The surface this binder covers, on a PH (Pleckstrin Homology) domain-containing protein from Actinomycetes, combines a helix bearing tryptophan and leucine, strands rich in valine and other nonpolar side chains, and a loop carrying two arginines and another tryptophan. The binder is a helical minibinder of 94 residues.

Target sequence: MATVRMDDRQVTIELTRWERLFAGGRARFVLPREAIASTDFVEHPTRWQATPGGRSGIIVTGVLKVGRWGVGTRTRLFVSARRWIPAVRFGLTPEGADLTGYDAFLISTEDAAALTRTHQPA

Starting binder sequence: SEKFIKNFFELLAKDLSIKELLAFLLFMLYKMRKKGASEKLMKKYHNLLVKYIKKYKGKKAAKRAEKIYDIFKKNKLEKNYDKLSEKELDKYFN

Predicted structure:
């Protein structure tokens, strides 16, 4: 399962080997804290409301989603979501989006609740 | 192609929980049948993923996964999968 680490300087999202197939081969994303505009808890991250627009990733209906969502919208959303594991959603600044290639990240992690409760402005 | 599928299944078996793997198996059988796959091919890929489940999740998990093919057939999920809610499908993964 992907991991999310947060410290005072940055958020690091580490992908598993199979997830890299749906991230253009990238093993990780590094989000500077100043690039993060919002942090939200998403209890049901595989539901359609959490992943609007078209996709270019893998979906196993009602189980998992990995890859890019938001095709046909203004938002490039990277998703690594598991139905039974809540997610954190990081919304990025325009500068962060230019840096990473995504406007937002939706990542299932066991730390999702803690990450959204302890988030502080840089 | 077959090399890619073996590697992909192995990586999934290492990463996914047993509940996620059971759900993936059922979904895969449905999608393969919907695309016209033969029963022989469906059994081949089912058994391949069950082998990796045994390797990474153990014998008990593999026995649960072996039952997914029979569940698919007994409950006519080639026709009924899309008619069931997530909650109704969940009973097969517990």
């Amino acid at each position: 399962m992907a991991t999310v680490r947060m410290d005072d300087r940055q958020v690091t999202i580490e992908l598993t080997r199979w997830e890299r197939l749906f991230a253009g081969g990238r093993a990780r994303f590094v989000l500077p804290r100043e690039a993060i505009a919002s942090t939200d808890f998403v209890e049901h991250p595989t539901r359609w409301q959490a992943t609007p627009g078209g996709r270019s990733g893998i979906i196993v209906t009602g189980v998992l989603k990995v890859g890019r969502w938001g095709v046909g919208t203004r938002t490039r959303l990277f998703v690594s979501a598991r139905r039974w594991i809540p997610a954190v959603r990081f919304g990025l600044t325009p500068e962060g989006a230019d840096l990473t290639g995504y406007d937002a990240f939706l990542i299932s992690t066991e730390d999702a609740a803690a990450l959204t409760r302890t988030h502080q402005p840089a | 192609s077959e090399k890619f599928i073996k590697n992909f299944f192995e990586l999934l078996a290492k990463d996914l929980s047993i509940k996620e793997l059971l759900a993936f198996l059922l979904f895969m059988l449905y999608k393969m049948r919907k695309k016209g796959a033969s029963e022989k091919l469906m059994k081949k890929y089912h058994n391949l993923l069950v082998k990796y489940i045994k390797k990474y999740k153990g014998k008990k998990a593999a026995k649960r996964a072996e039952k997914i093919y029979d569940i698919f057939k007994k409950n006519k999920l080639e026709k009924n999968y899309d008619k069931l809610s997530e909650k109704e499908l969940d009973k097969y993964f517990n």

At the start, binder helix 1 lies against target W18 and L21, helix 2 crosses target V60, V63, R82 and W84, and helix 6 reaches target R83. Each step edits the working design, the best binder so far, and is judged against it. All structures and outcomes here come from computation rather than experiment.

Does F27->M, in binder helix 2, weaken the interaction with the target? No, the interaction is predicted to tighten. The phenylalanine rests against target V60 and T61, while the methionine keeps only V60. Elsewhere, binder K31 comes near the like-charged target R55, and binder E86 stops packing against target R83. A flexible side chain may fit the valine more comfortably than a rigid ring, but the contacts do not explain the gain. M27 joins the working design.

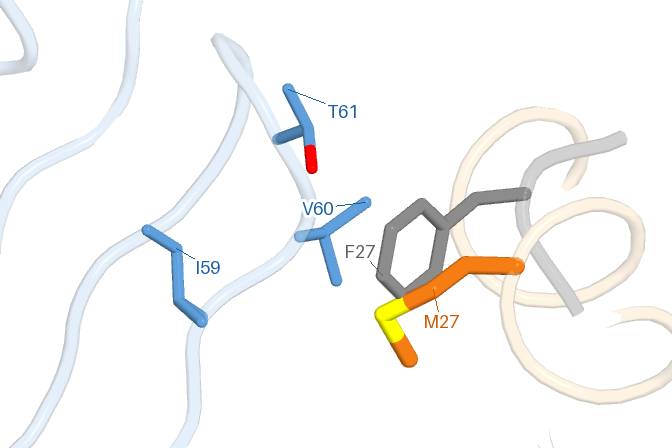
F27->M beside target I59, V60 and T61, with the old side chain gray, the new one orange and target residues blue. Only one of the repeated predictions is pictured each time, with dashes for its possible hydrogen bonds; the text follows the consensus of the predictions, so the two can differ.

Which direction does the affinity move with K31->W, also in helix 2? Nowhere; the predicted affinity stays about level. The edit removes a positive charge near target R55, but the tryptophan finds no lasting contact, which suggests that the repulsion costs little. The working design keeps K31.

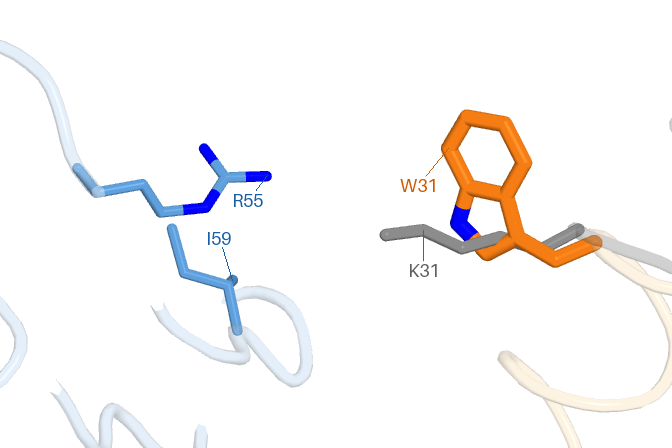
K31->W near target R55 and I59.

Is the binder improved by A23->K in helix 2 together with E86->L in helix 6? It appears not; predicted binding worsens greatly. Binder A23 sits against target V63 and binder E86 against target G62, but the variant cannot be placed reliably on the target. A long, charged lysine may suit the valine poorly, and the leucine removes an acid near target R83. Either could be responsible, and neither is kept.

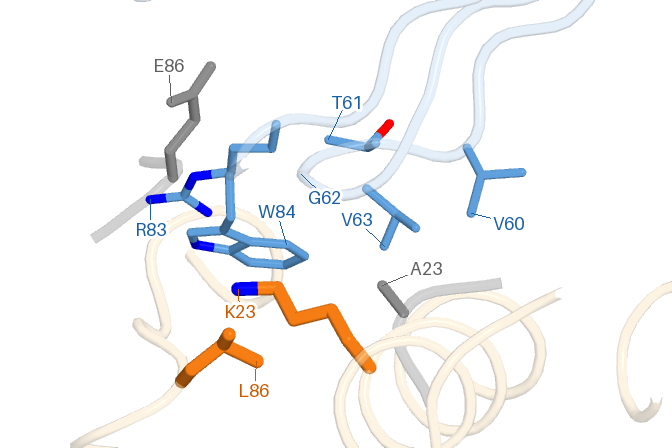
A23->K and E86->L with target G62, V63 and R83.

Does D15->Y, in helix 1, impair binding? Yes, modelled binding is severely impaired. The aspartate hydrogen-bonds to target W18 and the backbone of target M1, and forms a salt bridge with target R82. The tyrosine lies against target T16, R17 and W18 but makes none of those bonds, and binder F4, F8 and L16 each lose a nonpolar contact. A large ring seems a poor exchange for this polar network, so D15 stays.

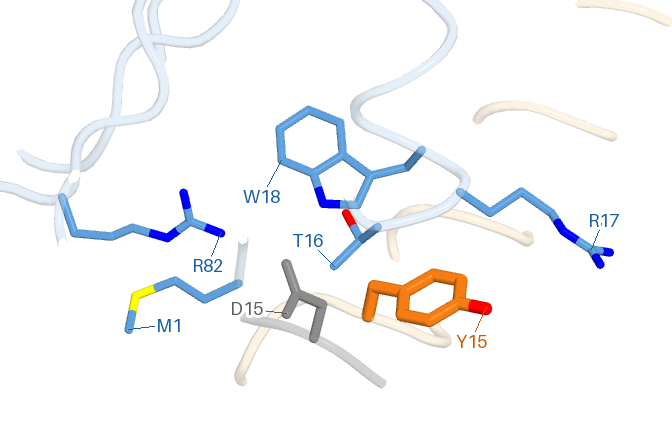
D15->Y among target M1, T16, R17, W18 and R82.

Does F93->I, in helix 6, weaken the interaction? No, the computed interaction is essentially unaffected. The phenylalanine only grazes target W84, whereas the isoleucine settles against it. That closer contact is apparently too little to matter alone, and the working design is unchanged.

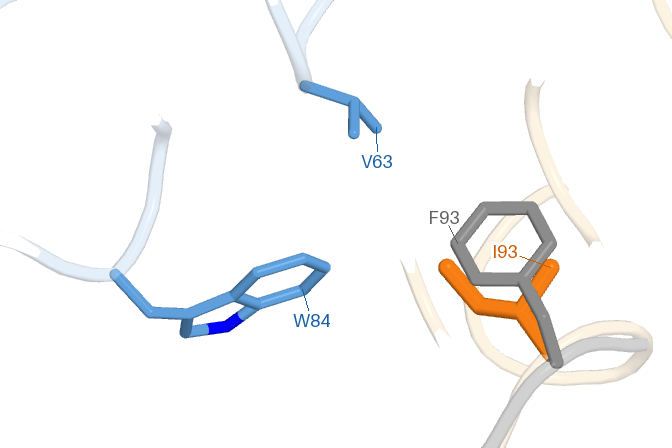
F93->I next to target V63 and W84.

Which way does the affinity go with L11->H, in helix 1? It is expected to stay put. Leucine and histidine both lie against target R17 and W18. A histidine ring can pack with arginine and tryptophan while tolerating water, which may be why it serves about as well. L11 is retained.

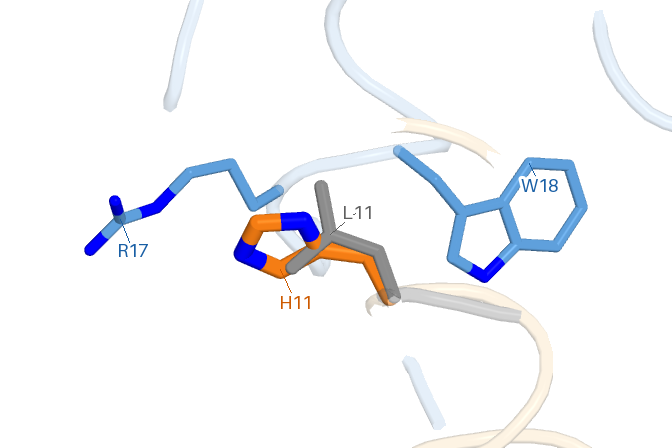
L11->H beside target R17 and W18.

Is the binder improved by F4->W in helix 1 combined with A23->M in helix 2? It appears not; computed binding is far weaker. Binder F4 rests on target L21, which the larger tryptophan hardly reaches. The methionine meets target V63 just as the alanine does, adding bulk without a new partner. Lost packing or crowding could each account for the result, and both edits are dropped.

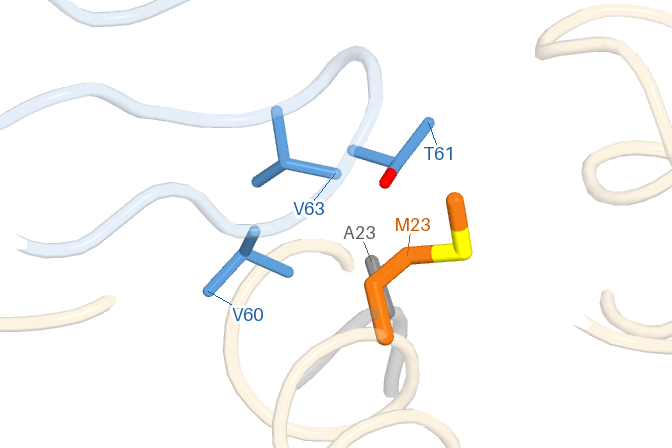
A23->M near target V60, T61 and V63.

Does L16->V, in the loop between binder helices 1 and 2, impair binding? Yes, predicted binding suffers badly. In the working design the leucine spans target W18 and L64, while the shorter valine reaches only W18. Binder K14 also ends up near the like-charged target R17. Being nonpolar seems insufficient here without the length to bridge both residues. L16 stays.

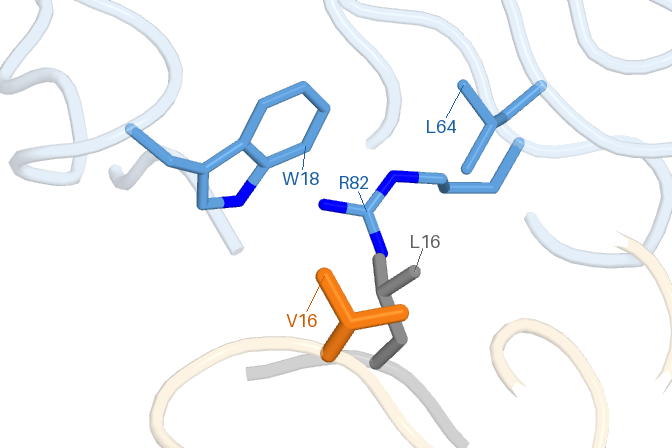
L16->V with target W18, L64 and R82.

Does L16->Q weaken the interaction? Yes, it greatly weakens the modelled interaction. The glutamine touches target W18 and hydrogen-bonds to it, but misses target L64. Binder D15 loses its hydrogen bonds to target M1 and W18, gaining one to the backbone of target R17, and binder F4 leaves target L21. The amide may be competing with its neighbor for W18, although the lost L64 contact is what it shares with valine. The leucine again remains.

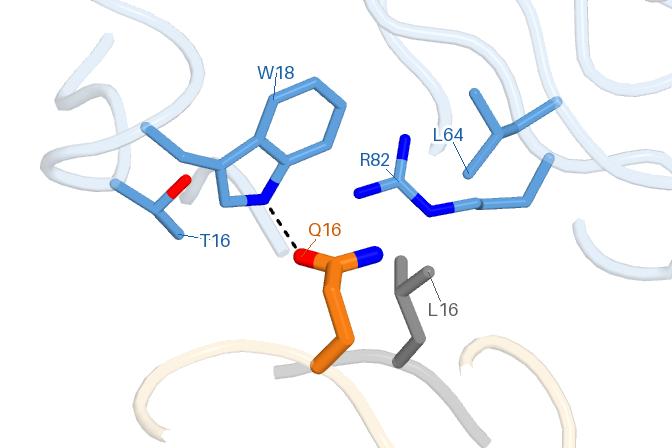
L16->Q with target T16, W18, L64 and R82.

In which direction does the affinity move with L12->W in helix 1 and F93->M in helix 6? Steeply downward, by prediction. The tryptophan keeps the leucine's contact with target W18 and adds target I58, while the methionine gives up the faint touch on target W84. Among other shifts, binder E86 moves its packing from target G62 to R83. These contacts do not explain so large a fall, though the bulky ring may strain the fit. Neither edit is carried forward.

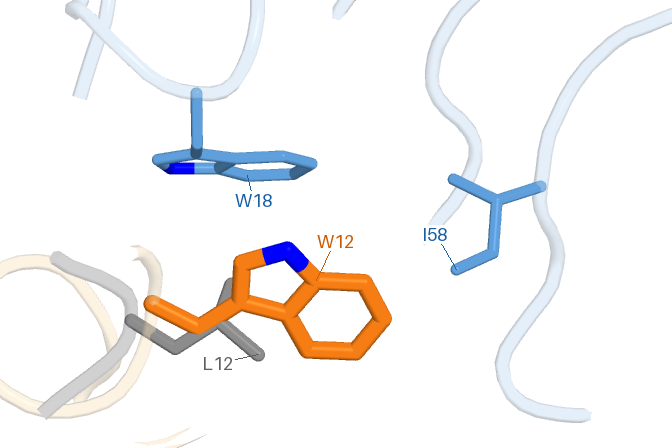
L12->W beside target W18 and I58.

Is the binder improved by E20->D, in helix 2? It appears not; predicted binding worsens sharply. Both acids touch target V63 and form a salt bridge with target R82, but the shorter aspartate no longer reaches target W84. Binder D15 also loses its two hydrogen bonds, and binder F8 comes off target W18. Perhaps holding the salt bridge with one carbon fewer pulls helix 1 out of position. E20 is kept.

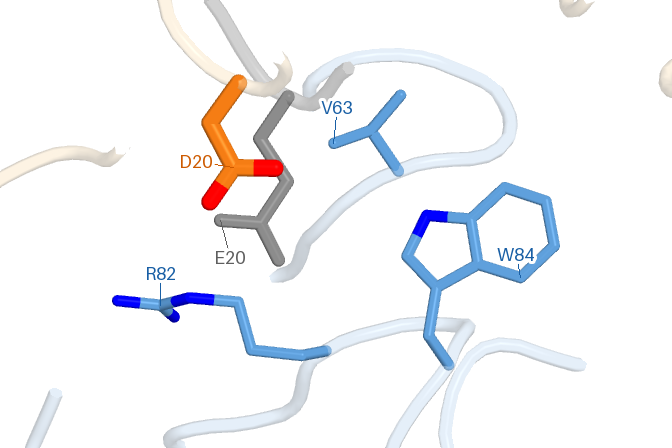
E20->D with target V63, R82 and W84.

Do L89->R and F93->I, both in helix 6, impair binding? No, they improve predicted binding. Binder L89 has no stable contact, while the arginine brushes target T61, and the isoleucine again rests on target W84. Binder E86 trades packing against target G62 for R83. Since F93->I alone changes little, the arginine seems to contribute, by itself or with the isoleucine, though its light contact does not show how. Both edits enter the working design.

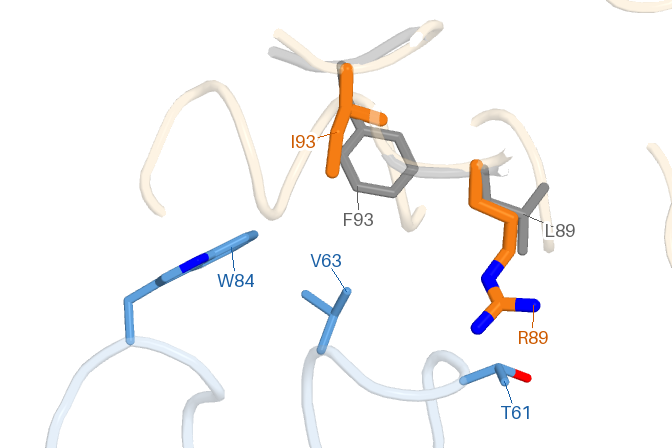
L89->R and F93->I near target T61, V63 and W84.

Does D15->Q, paired with Y81->H in helix 5, weaken the interaction? Yes, the computed interaction is much weaker. The glutamine still touches target W18 but lacks the aspartate's hydrogen bonds and its salt bridge to target R82. The histidine loses the tyrosine's marginal contact with target T61. Binder R89 gains a hydrogen bond to that threonine's backbone, and binder E20 leaves target W84. The resemblance to D15->Y suggests that the missing acid matters, but this step cannot separate the edits. Both are set aside.

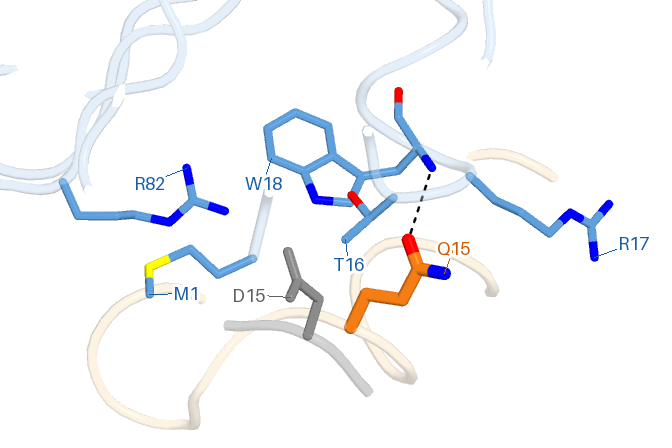
D15->Q among target M1, T16, R17, W18 and R82.

Where does the affinity go with F8->L and L12->Y, both in helix 1? The modelled affinity goes a long way down. Binder F8 covers target W18 and L21, and the leucine holds neither. The tyrosine keeps position 12 against target W18, while binder A23 parts from target V63. Uncovering the target's helix is a plausible cost, as is a larger side chain at position 12. The working design takes neither edit.

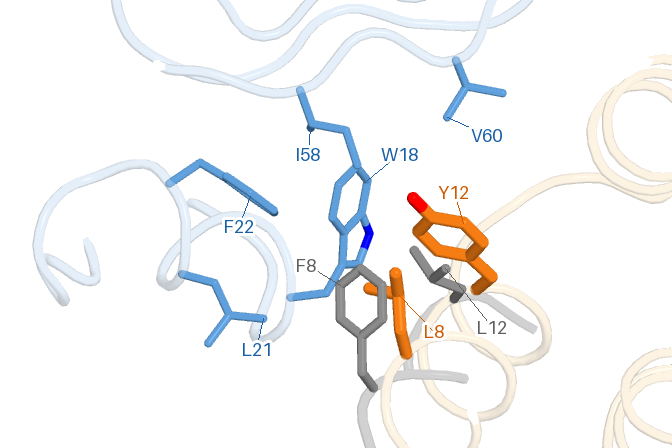
F8->L and L12->Y with target W18, L21, F22, I58 and V60.

Is the binder improved by I93->L? It appears not; predicted binding hardly changes. The isoleucine lies against target W84 and the leucine only skims it, again suggesting that close packing at this position counts for little. I93 remains.

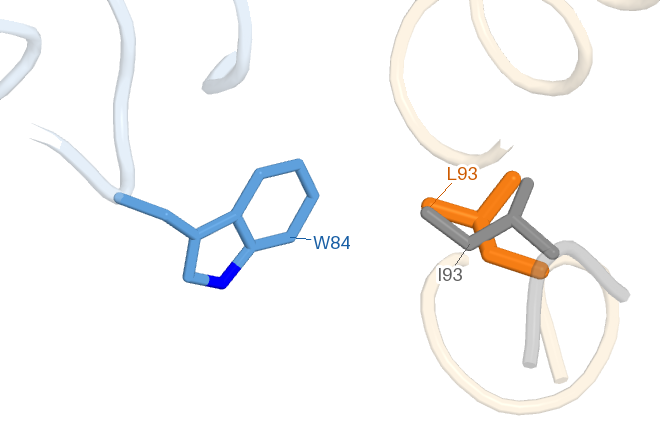
I93->L beside target W84.

Do F4->L in helix 1 and E20->R in helix 2 impair binding? Yes, binding is predicted to be heavily impaired. Binder F4 ordinarily touches target L21, and binder E20 pairs with target R82, but no dependable arrangement emerges for the variant. Arginine facing arginine would turn attraction into repulsion, though the smaller residue at position 4 may share the blame. Both edits are discarded.

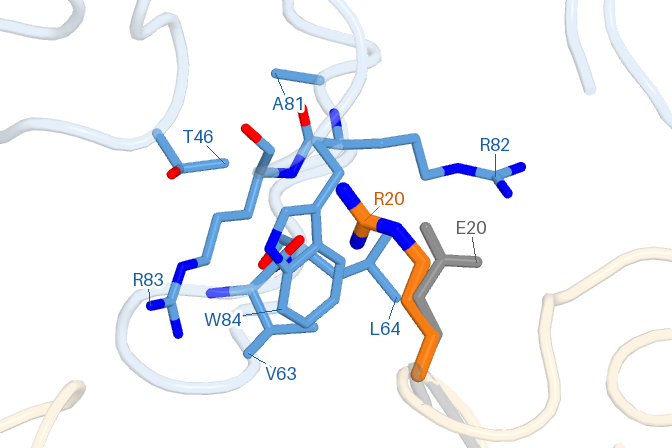
E20->R, with the variant laid onto the earlier design's pose, near target V63, R82, R83 and W84.

Do L16->H in the binder's loop and R89->E in helix 6 weaken the interaction? Yes, the expected interaction is far weaker. Beforehand, binder L16 meets target L64 and binder R89 lightly touches target T61; afterward, the binder's placement is too uncertain to assign contacts. Histidine may be a poor partner for the target's leucine, but the charge reversal could also matter. Neither edit is adopted.

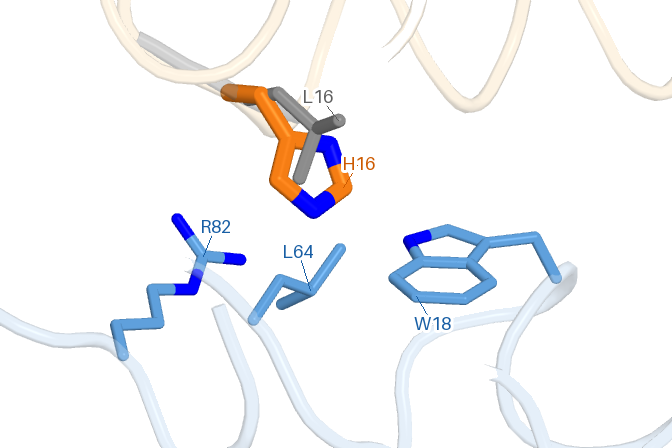
L16->H with target W18, L64 and R82.

The best design overall carries F27->M, L89->R and F93->I. Its interface is modelled with confidence, and it is predicted to bind far better than the start.

Final binder sequence: SEKFIKNFFELLAKDLSIKELLAFLLMMLYKMRKKGASEKLMKKYHNLLVKYIKKYKGKKAAKRAEKIYDIFKKNKLEKNYDKLSEKERDKYIN

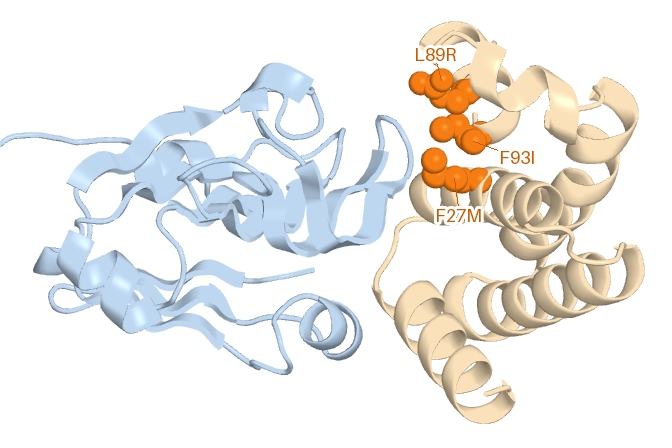
The final complex, with the target pale blue, the binder pale orange and the side chains that differ from the start as orange spheres.

The predictions favor a binder that meets target R82 with two acids: an aspartate at position 15, which also hydrogen-bonds to target M1 and W18, and a glutamate at 20, long enough to reach target W84. Between them they favor leucine at 16, against target L64. Single edits support all three choices, as well as methionine over phenylalanine at 27, against target V60.

Paired edits suggest, less firmly, keeping binder F4, F8 and L12 over the target's helix and a small alanine at 23 against target V63. In helix 6, the favored design combines R89 with I93, while binder E86 and D90 form salt bridges with target R83, and E86 another with target R47. Binder positions 11, 31 and 93 tolerate the single edits tried.

The predictions argue against shortening the side chains at binder positions 16 and 20, making 16 polar, or giving up the acid at 15, and probably against reversing the charge at 20 or adding bulk at 12 and 23.